# Fitting a minibinder to the helical face of a hotdog fold thioesterase

A glycine set among alanines is the most distinctive residue of this site on a hotdog fold thioesterase from Brachybacterium. Having no side chain, it leaves a low spot on a helix, with leucines nearby and charged residues toward the edges. The starting 65-residue minibinder laid a four-stranded sheet and a loop against this surface. Every structure and binding effect described here was computed, not measured.

Target sequence: MTSTDPHETSADDQAAAALAAGALHGTLSETMGMRCVRLGPDGGEMTMPVEGNLQPAGLLHGGATIALAETIGSMAALLQARAVHGDEALAVGTSISATHHRSGRSGIVTAHCRALHLGRQVASYLVEVVDEQERLLSTIQVSTMLLPPRG

Starting binder: MLEIFEIGDYLIILKEQNGKYFAVVLEYKPKLALGLKVISVKEVSKEEAEILKIILEYLEKEQNQ

Co-folded model of the target and the binder:
């Protein structure tokens, strides 16, 4: 969809999205077709095709949906860690909880990630994965621990 | 459009988003958690992106042989 949104993406948003694209290059996430649309410490948006990510019955694999949510959540958390602890800070996933409401069948799914809590030591996110008709497919909560650089 | 080129210690990305084109330069920094640092982000025209793609394809090829 070509956006008609008058809101202009900032240079910081483009830098973060490009960092994500660069980091995913040559990884499983790139193989799965994940594309970062927007990224900041408070969340972002990432897309993934249903094609190439099917489970044996021909529907979007629930595990692929969780991988998508973990990817966007982890990258947002890393940006939060860097904002509060500096560029060499780390973010470590502590839990992921998923509920799948509806099966993906075709097209592109979109993960909408938003922060539930942005602390100095903990960040948590809610990820809602939707299809092209904006129907909710899955809800995933991602919790992370933010670590200052070692030494 | 999303095109990624590895040239030396740099990763160069040409991307289109919402009808706008960007040229992004990243540097490999192994000690960072993602291994990359953003060096520059520049909005470019569609024509500039197409020309940059040709140049970057050539440079990547020459680096490899």
């Amino acid at each position: 969809m070509t956006s008609t949104d008058p809101h202009e993406t900032s240079a910081d948003d483009q830098a973060a999205a490009a960092l994500a694209a660069g980091a995913l290059h040559g990884t499983l996430s790139e193989t799965m077709g994940m594309r970062c649309v927007r990224l900041g410490p408070d969340g972002g948006e990432m897309t993934m095709p249903v094609e190439g990510n099917l489970q044996p019955a021909g529907l979007l694999h629930g595990g692929a949906t969780i991988a998508l949510a973990e990817t966007i959540g982890s990258m947002a958390a890393l940006l939060q860690a860097r904002a509060v602890h500096g560029d060499e800070a780390l973010a470590v996933g502590t839990s992921i909880s998923a509920t799948h409401h509806r099966s993906g069948r075709s097209g592109i799914v979109t993960a909408h990630c938003r922060a539930l809590h942005l602390g100095r030591q903990v960040a948590s996110y809610l990820v809602e994965v939707v299809d092209e008709q904006e129907r909710l497919l899955s809800t995933i909560q991602v919790s992370t621990m933010l670590l200052p650089p070692r030494g | 459009m999303l095109e990624i080129f590895e040239i030396g210690d740099y990763l160069i990305i040409l991307k289109e988003q919402n009808g706008k084109y960007f040229a992004v330069v990243l540097e490999y920094k192994p000690k960072l958690a993602l291994g990359l640092k953003v060096i520059s982000v520049k909005e470019v025209s569609k024509e500039e992106a197409e020309i940059l793609k040709i140049i970057l394809e050539y440079l990547e090829k020459e680096q490899n042989q």

Each mutant was compared with the parent sequence, meaning the best design up to that point. Mutations were always in the binder, and residues of the thioesterase are labelled as the target's.

## The loop between the third and fourth strands

The first mutant had phenylalanine in place of Leu34, a loop residue resting on the target's Leu19, Ala23 and Leu78. The prediction left affinity higher, and this became the parent sequence. The ring kept those partners and also reached the target's Met75 and Leu79, probably filling a hydrophobic pocket that leucine had only partly occupied.

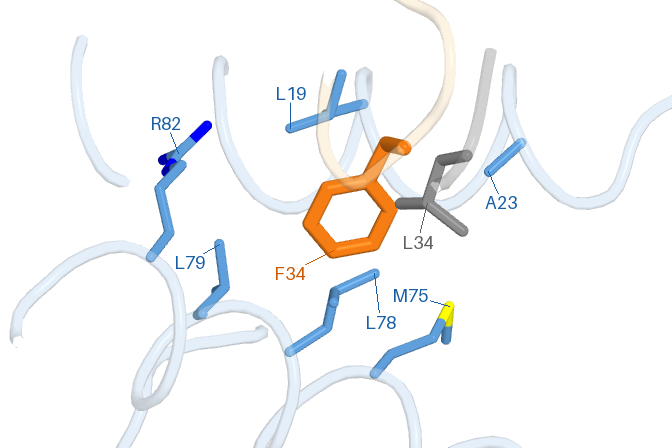
Phenylalanine in place of Leu34, with the old side chain gray, the new one orange, and the target's Leu19, Ala23, Met75, Leu78, Leu79 and Arg82 blue. In every panel, a dashed line is a polar contact in that particular model; the text goes by what most predictions agree on, which may be fewer bonds.

## The first strand and its neighbours

Next came arginine in place of Leu2 and valine in place of Ile4, first-strand residues that lay against the target's Arg35 and His25, respectively. This mutant was predicted to engage the target far less strongly than the parent sequence. Val4 still met His25, but Arg2 set a positive charge beside Arg35, and the binder's Ile13 lost the target's Ala18. Repulsion may have contributed.

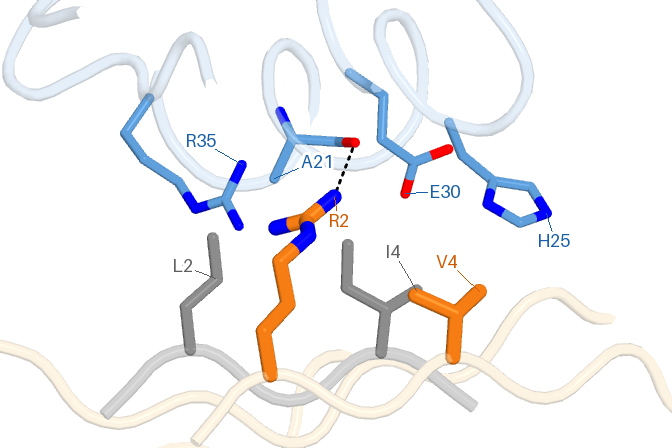
Arginine at 2 and valine at 4, with the target's Ala21, His25, Glu30 and Arg35.

Arginine in place of Leu2 was then paired with valine in place of Ile13, which covered the target's Ala18 and Ala21 from the second strand. Predicted binding worsened. Arg2 left the target's Arg35 and only grazed Ala21, while Val13 retained just Ala18, so either mutation could have cost packing.

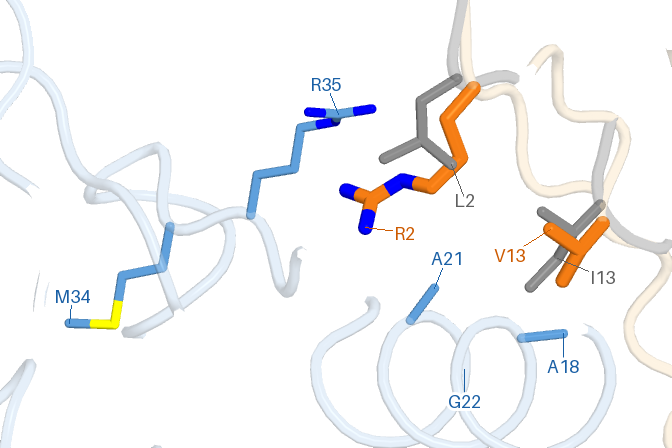
Arginine at 2 and valine at 13, with the target's Ala18, Ala21 and Arg35.

Another mutant combined arginine in place of Leu2 with lysine in place of Glu62, a helix residue with no steady target contact. Modelled binding suffered. Lys62 also stayed clear of the target, whereas Arg2 sat near the target's Arg35 without leucine's packing, making it the likelier cause.

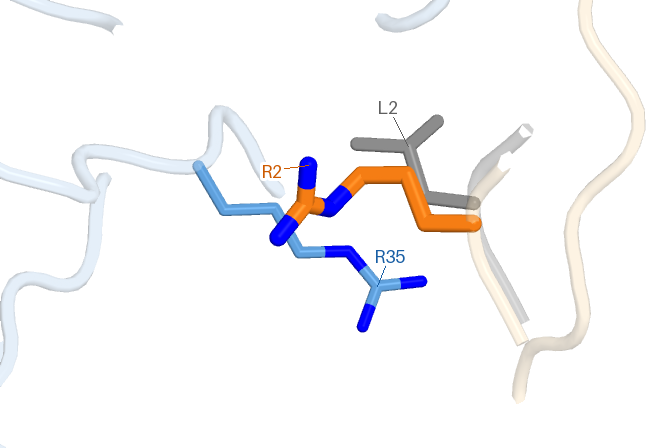
Arginine in place of Leu2, with the target's Arg35.

Arginine in place of Leu2 was also tried with alanine in place of Val24, a third-strand residue over the target's Ala18. Predicted affinity probably stayed level with the parent sequence, which was retained. Ala24 hardly reached Ala18, and Arg2 leaned on the target's Ala21 and Arg35 despite the like charge. That packing, or the smaller residue at 24, may have offset the repulsion.

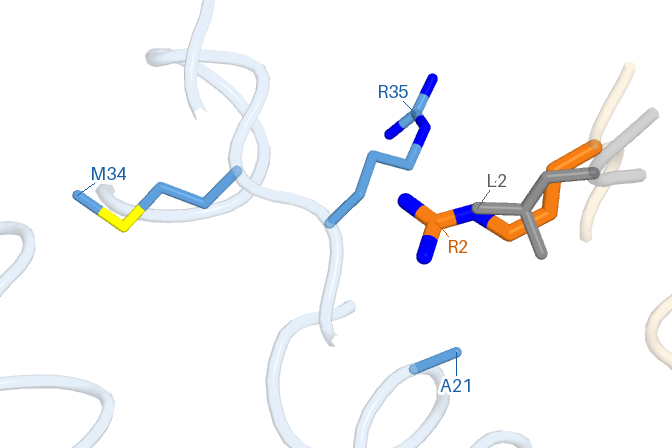
Arginine in place of Leu2, with the target's Ala21, Met34 and Arg35.

## Across the sheet and the adjoining loop

Glutamate in place of Leu26, which lightly brushed the target's Ala18, Leu19 and Gly22, came with leucine in place of the pocket residue Phe34. Computed affinity ended up much lower, and no reliable pose emerged. Leu34 had been workable in the starting binder, so a carboxylate facing nonpolar surface probably added to the loss of the ring.

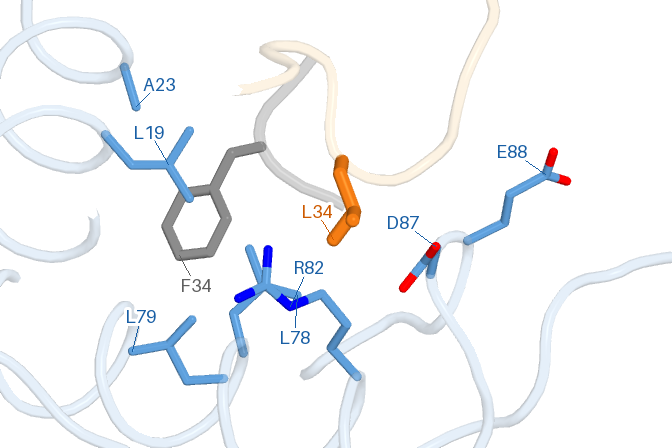
Leucine in place of Phe34, with the mutant laid onto the earlier design's pose, near the target's Leu19, Ala23, Leu78 and Leu79.

Arginine in place of Leu2 and valine in place of Ile4 returned, now with alanine in place of Leu32, a loop residue against the target's Asp87. The mutant was predicted to bind far more weakly than the parent sequence. Arg2 formed a salt bridge with the target's Glu30 but remained near Arg35, and the loop backbone hydrogen-bonded to the target's Arg82. Meanwhile, the binder's Ile13, Lys15 and Ala33 lost contacts, so the new polar links may have come at the expense of fit elsewhere.

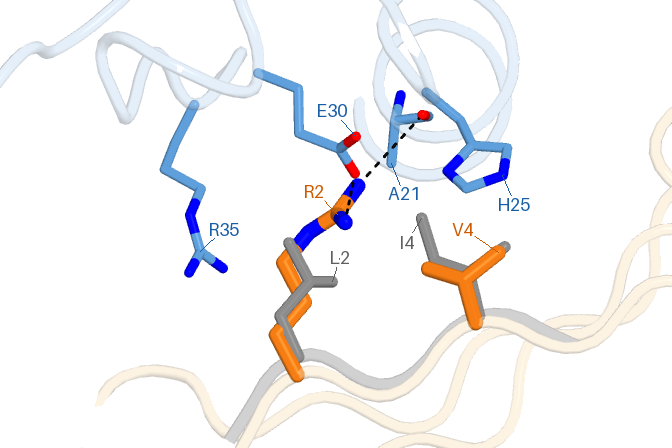
Arginine at 2 and valine at 4, with the old binder laid onto the new pose, near the target's Ala21, His25, Glu30 and Arg35.

The following mutant had lysine in place of Leu2, valine in place of Leu32 and isoleucine in place of Leu36. Those leucines had met the target's Arg35, Asp87 and Gly22, respectively. Predicted binding worsened sharply, and the binder could not be placed with confidence. Another positive charge near Arg35, or a beta-branched side chain fitting poorly over the glycine, could have been responsible.

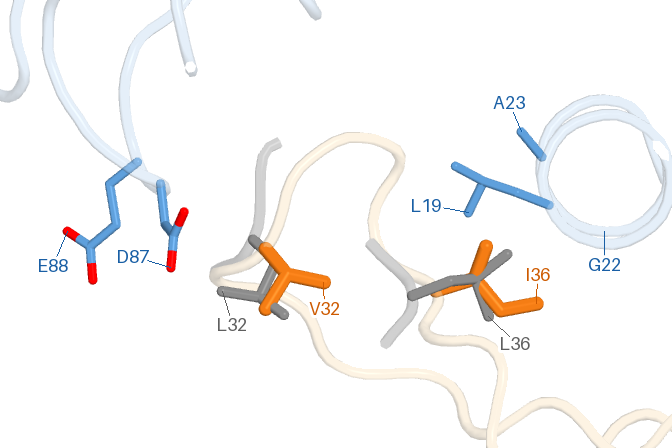
Isoleucine at 36 and valine at 32, with the target's Leu19, Gly22, Ala23, Asp87 and Glu88.

Arginine in place of Lys31 and isoleucine in place of Leu32 altered loop residues touching the target's Glu88 and Asp87. With them came phenylalanine in place of Val38, which sat on the target's Ala15. Modelled binding suffered badly. The loop kept its partners and Phe38 added the target's Leu19, but the binder's Phe22 and Val41 lost the target's Gln14 and Ala15. The ring may have propped that side of the sheet away.

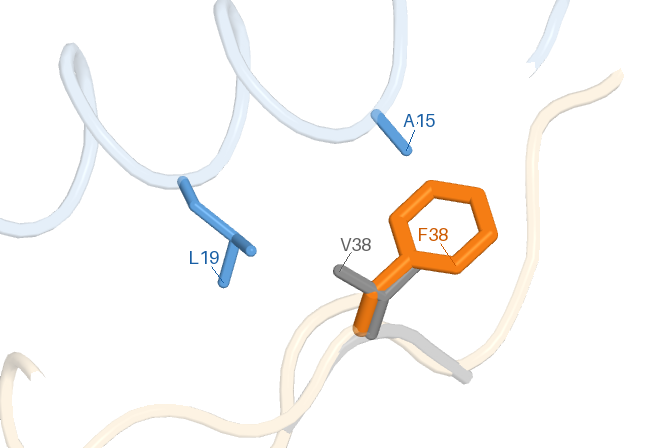
Phenylalanine in place of Val38, with the target's Ala15 and Leu19.

Alanine in place of Leu26 was tested with arginine in place of Glu43. The leucine had skimmed the target's Ala18, Leu19 and Gly22, while the glutamate had no steady partner. Predicted affinity sank far below that of the parent sequence. Neither new residue held a contact, suggesting that Leu26 filled useful space, although the charge reversal was not tested separately.

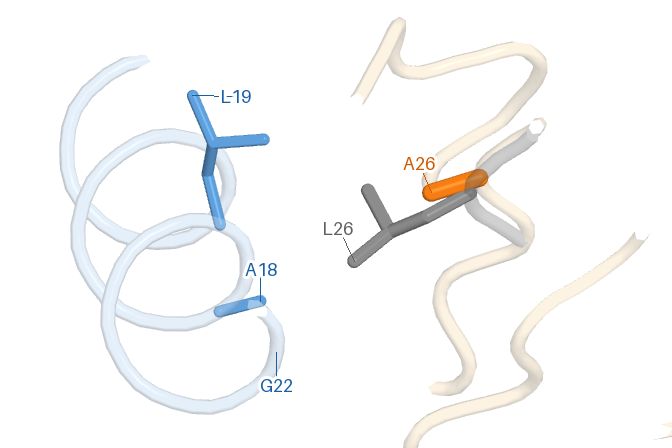
Alanine in place of Leu26, with the target's Ala18, Leu19 and Gly22.

Valine in place of Ile4, beside the target's His25, was next joined by leucine in place of Ile13, over the target's Ala18 and Ala21. The calculation left affinity lower. Val4 kept His25, and Leu13 touched only Ala18. Leucine favors strands less than isoleucine does, which may have mattered here.

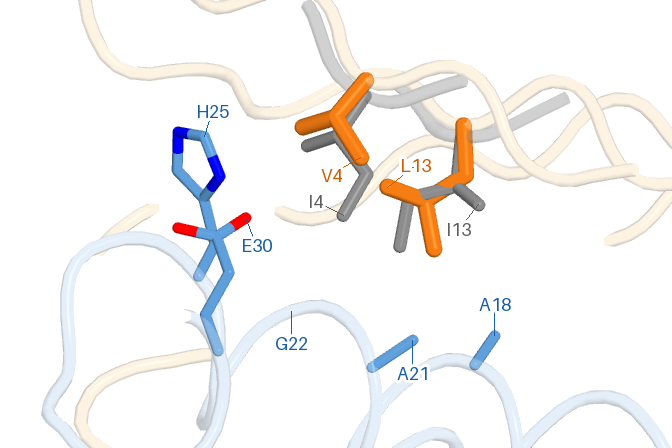
Leucine at 13 and valine at 4, with the target's Ala18, Ala21, Gly22 and His25.

Glutamate in place of Leu26 and leucine in place of Phe34 were repeated with glutamine in place of Leu36. The old residues had together covered the target's Gly22 region and its hydrophobic pocket. This mutant was predicted to engage far less strongly, with no dependable pose. Polar groups at 26 and 36 would probably have shed water without finding replacement partners.

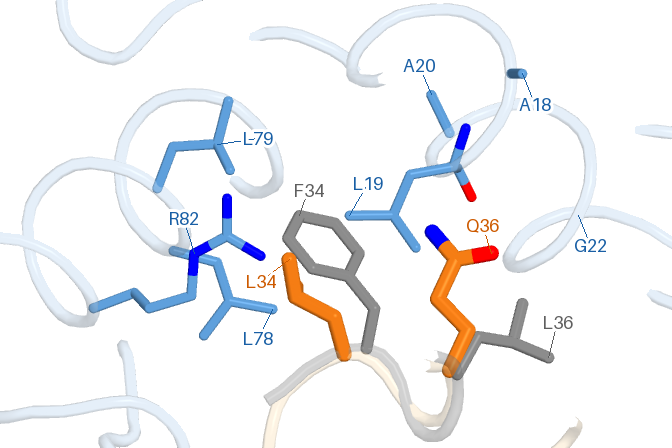
Leucine at 34 and glutamine at 36, with the mutant laid onto the earlier design's pose, near the target's Leu19, Gly22, Leu78 and Leu79.

## The second strand and the interface rim

Valine in place of Ile13 was combined with phenylalanine in place of Lys15. The isoleucine had covered the target's Ala18 and Ala21, and the lysine had hydrogen-bonded to the target's Gln14. Predicted binding improved, and both mutations entered the parent sequence. Val13 kept only Ala18, while Phe15 lay across the target's Gln14 and Ala17, plausibly a better cover than a flexible, charged chain. Elsewhere, the binder's Phe34 reached the target's Leu39, and its Lys31 formed a salt bridge with the target's Glu88, so credit could not go to one change.

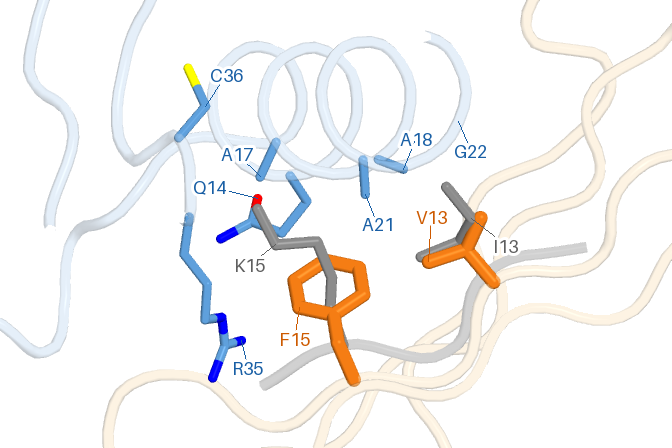
Phenylalanine at 15 and valine at 13, with the target's Gln14, Ala17, Ala18 and Ala21.

Then came asparagine in place of Asp9, alanine in place of Leu32 and threonine in place of Ser45. Of these loop residues, only Leu32 had a steady contact, now a backbone hydrogen bond to the target's Arg82. Modelled binding improved, and all three were carried forward. Ala32 only just reached Arg82, and the others stayed out of contact, leaving the gain unexplained.

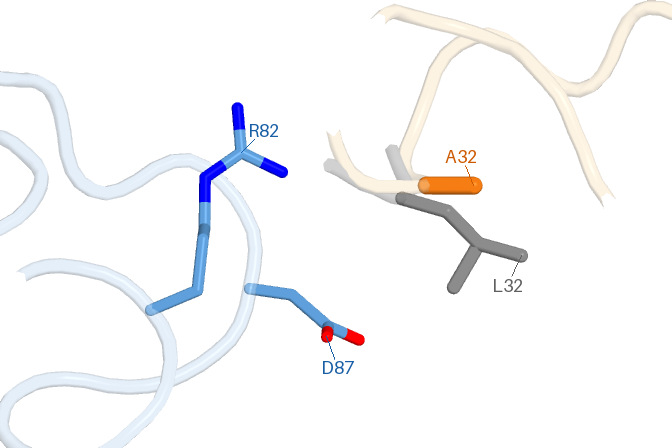
Alanine in place of Leu32, with the target's Arg82 and Asp87.

Leucine in place of Val13, on the target's Ala18, accompanied histidine in place of Gln17, which hydrogen-bonded to the target's Gln14. Predicted affinity probably fell below that of the parent sequence. Leu13 added the target's Ala21, but the binder's Ile4 lost it and Phe15 lost the target's Ala17. His17 merely packed against Gln14. A poorer fit for leucine, or the missing hydrogen bond, could have explained the drop.

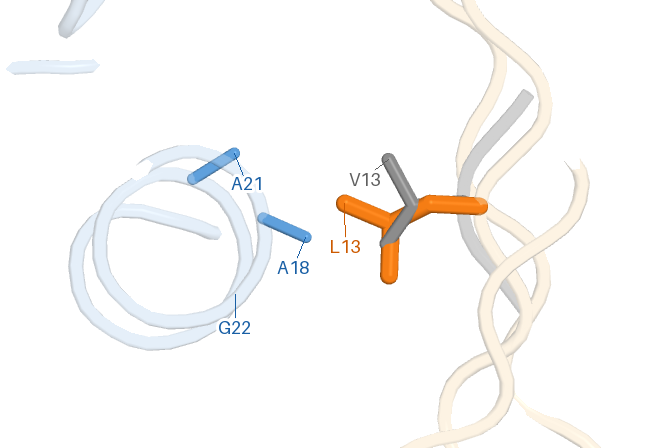
Leucine in place of Val13, with the target's Ala18, Ala21 and Gly22.

## The outer and inner strands

Valine in place of Ile4, which by now touched the target's Ala21 and His25, was tried with threonine in place of Lys42, which had no steady partner. The prediction left affinity about where it was, and neither mutation was kept. Val4 preserved both contacts and Thr42 made none, suggesting that isoleucine's extra carbon added little.

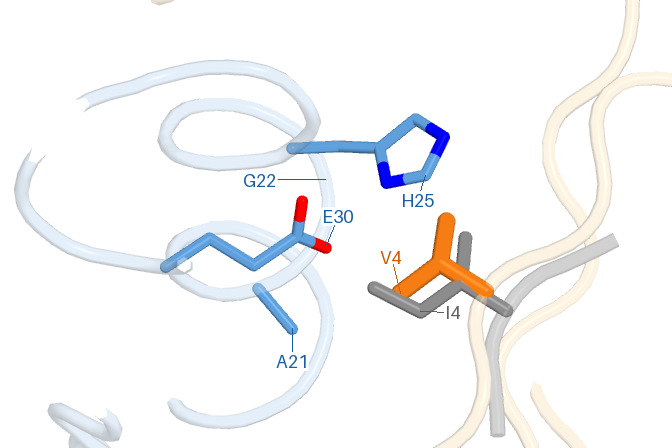
Valine in place of Ile4, with the target's Ala21, Gly22, His25 and Glu30.

Valine in place of Ile4 was then paired with alanine in place of Val24, still resting on the target's Ala18. This mutant was predicted to engage more strongly and became the parent sequence. Val4 held the same partners. Ala24 scarcely touched Ala18, but the binder's Phe15 and Leu26 now packed against it, even as Val13, Gln17 and Val38 gave up contacts. Since Val4 had looked neutral just before, the smaller residue at 24 may have let its neighbours settle closer.

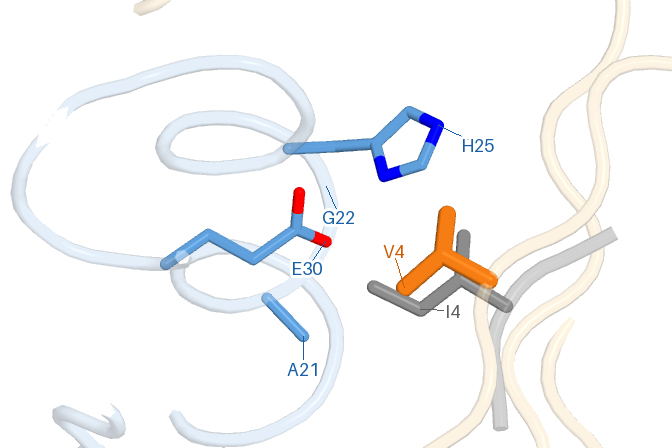
Valine in place of Ile4, with the target's Ala21, Gly22, His25 and Glu30.

A single mutation put tyrosine in place of Leu26, now seated on the target's Ala18 and Leu19. Predicted binding worsened greatly, with no trustworthy pose. The bulky ring and its hydroxyl probably could not be accommodated. Together with the glutamate and alanine mutants, this pointed to a need for a medium-sized hydrophobic side chain.

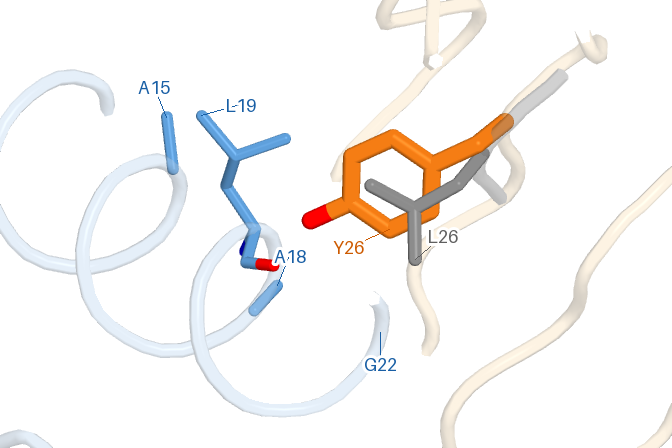
Tyrosine in place of Leu26, with the target's Ala15, Ala18, Leu19 and Gly22.

Isoleucine in place of Leu2 came with aspartate in place of Glu16 and glutamine in place of Asn18. Leu2 and the Glu16 backbone had met the target's Arg35, while Asn18 grazed the target's Pro6 and His7. Modelled binding was essentially unaffected, and the parent sequence stayed. Ile2 added the target's Ala21, Asp16 formed a salt bridge with Arg35, and Gln18 hydrogen-bonded to the target's Thr9. Polar contacts at the rim compete with water, perhaps explaining the lack of gain.

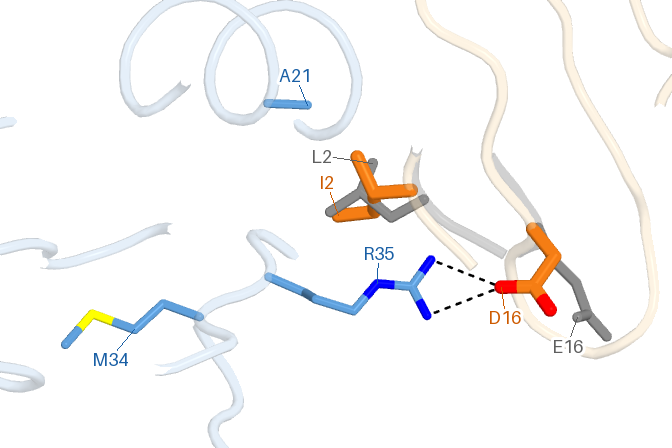
Isoleucine at 2 and aspartate at 16, with the target's Ala21, Met34 and Arg35.

## What this target wants

The best design carried Val4, Asn9, Val13, Phe15, Ala24, Ala32, Phe34 and Thr45. It had a confidently modelled interface and was predicted to bind far better than the starting binder.

Final binder: MLEVFEIGNYLIVLFEQNGKYFAAVLEYKPKAAFGLKVISVKEVTKEEAEILKIILEYLEKEQNQ

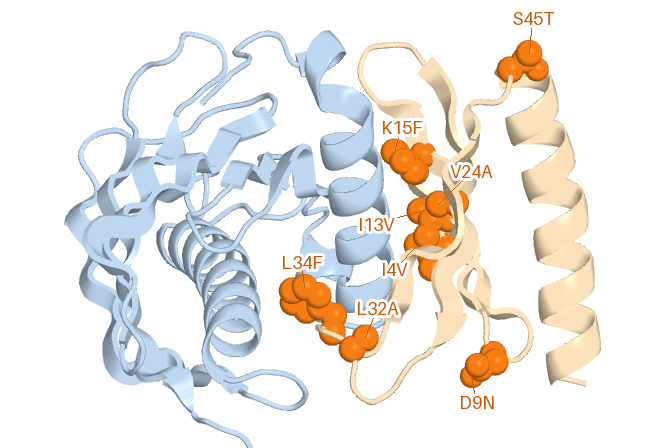
The whole final complex, with the target pale blue, the binder pale orange, and side chains that differ from the start as orange spheres.

The predictions favored phenylalanine at binder position 34, in the pocket lined by the target's Leu19, Ala23, Leu39, Met75, Leu78 and Leu79. This was the only gain isolated to one mutation. They also favored leucine at 26 against the target's Ala18 and Leu19, and, with less direct evidence, leucine at 36 over its Gly22 and Ala23.

Along the target's alanine-rich helix, the favored combination was phenylalanine at 15 with compact residues at 4, 13 and 24. At the edges, the binder's Leu2 rested on the target's Arg35, its Lys31 paired with the target's Glu88, and its loop backbone hydrogen-bonded to the target's Arg82.

The predictions argued against tyrosine at 26. From combined mutations, they also cautioned against a positive charge at 2, leucine at 13, alanine or glutamate at 26, glutamine or isoleucine at 36, and a large ring at 38. Overall, they favored well-fitted nonpolar side chains in the centre over additional polar bonds at the rim.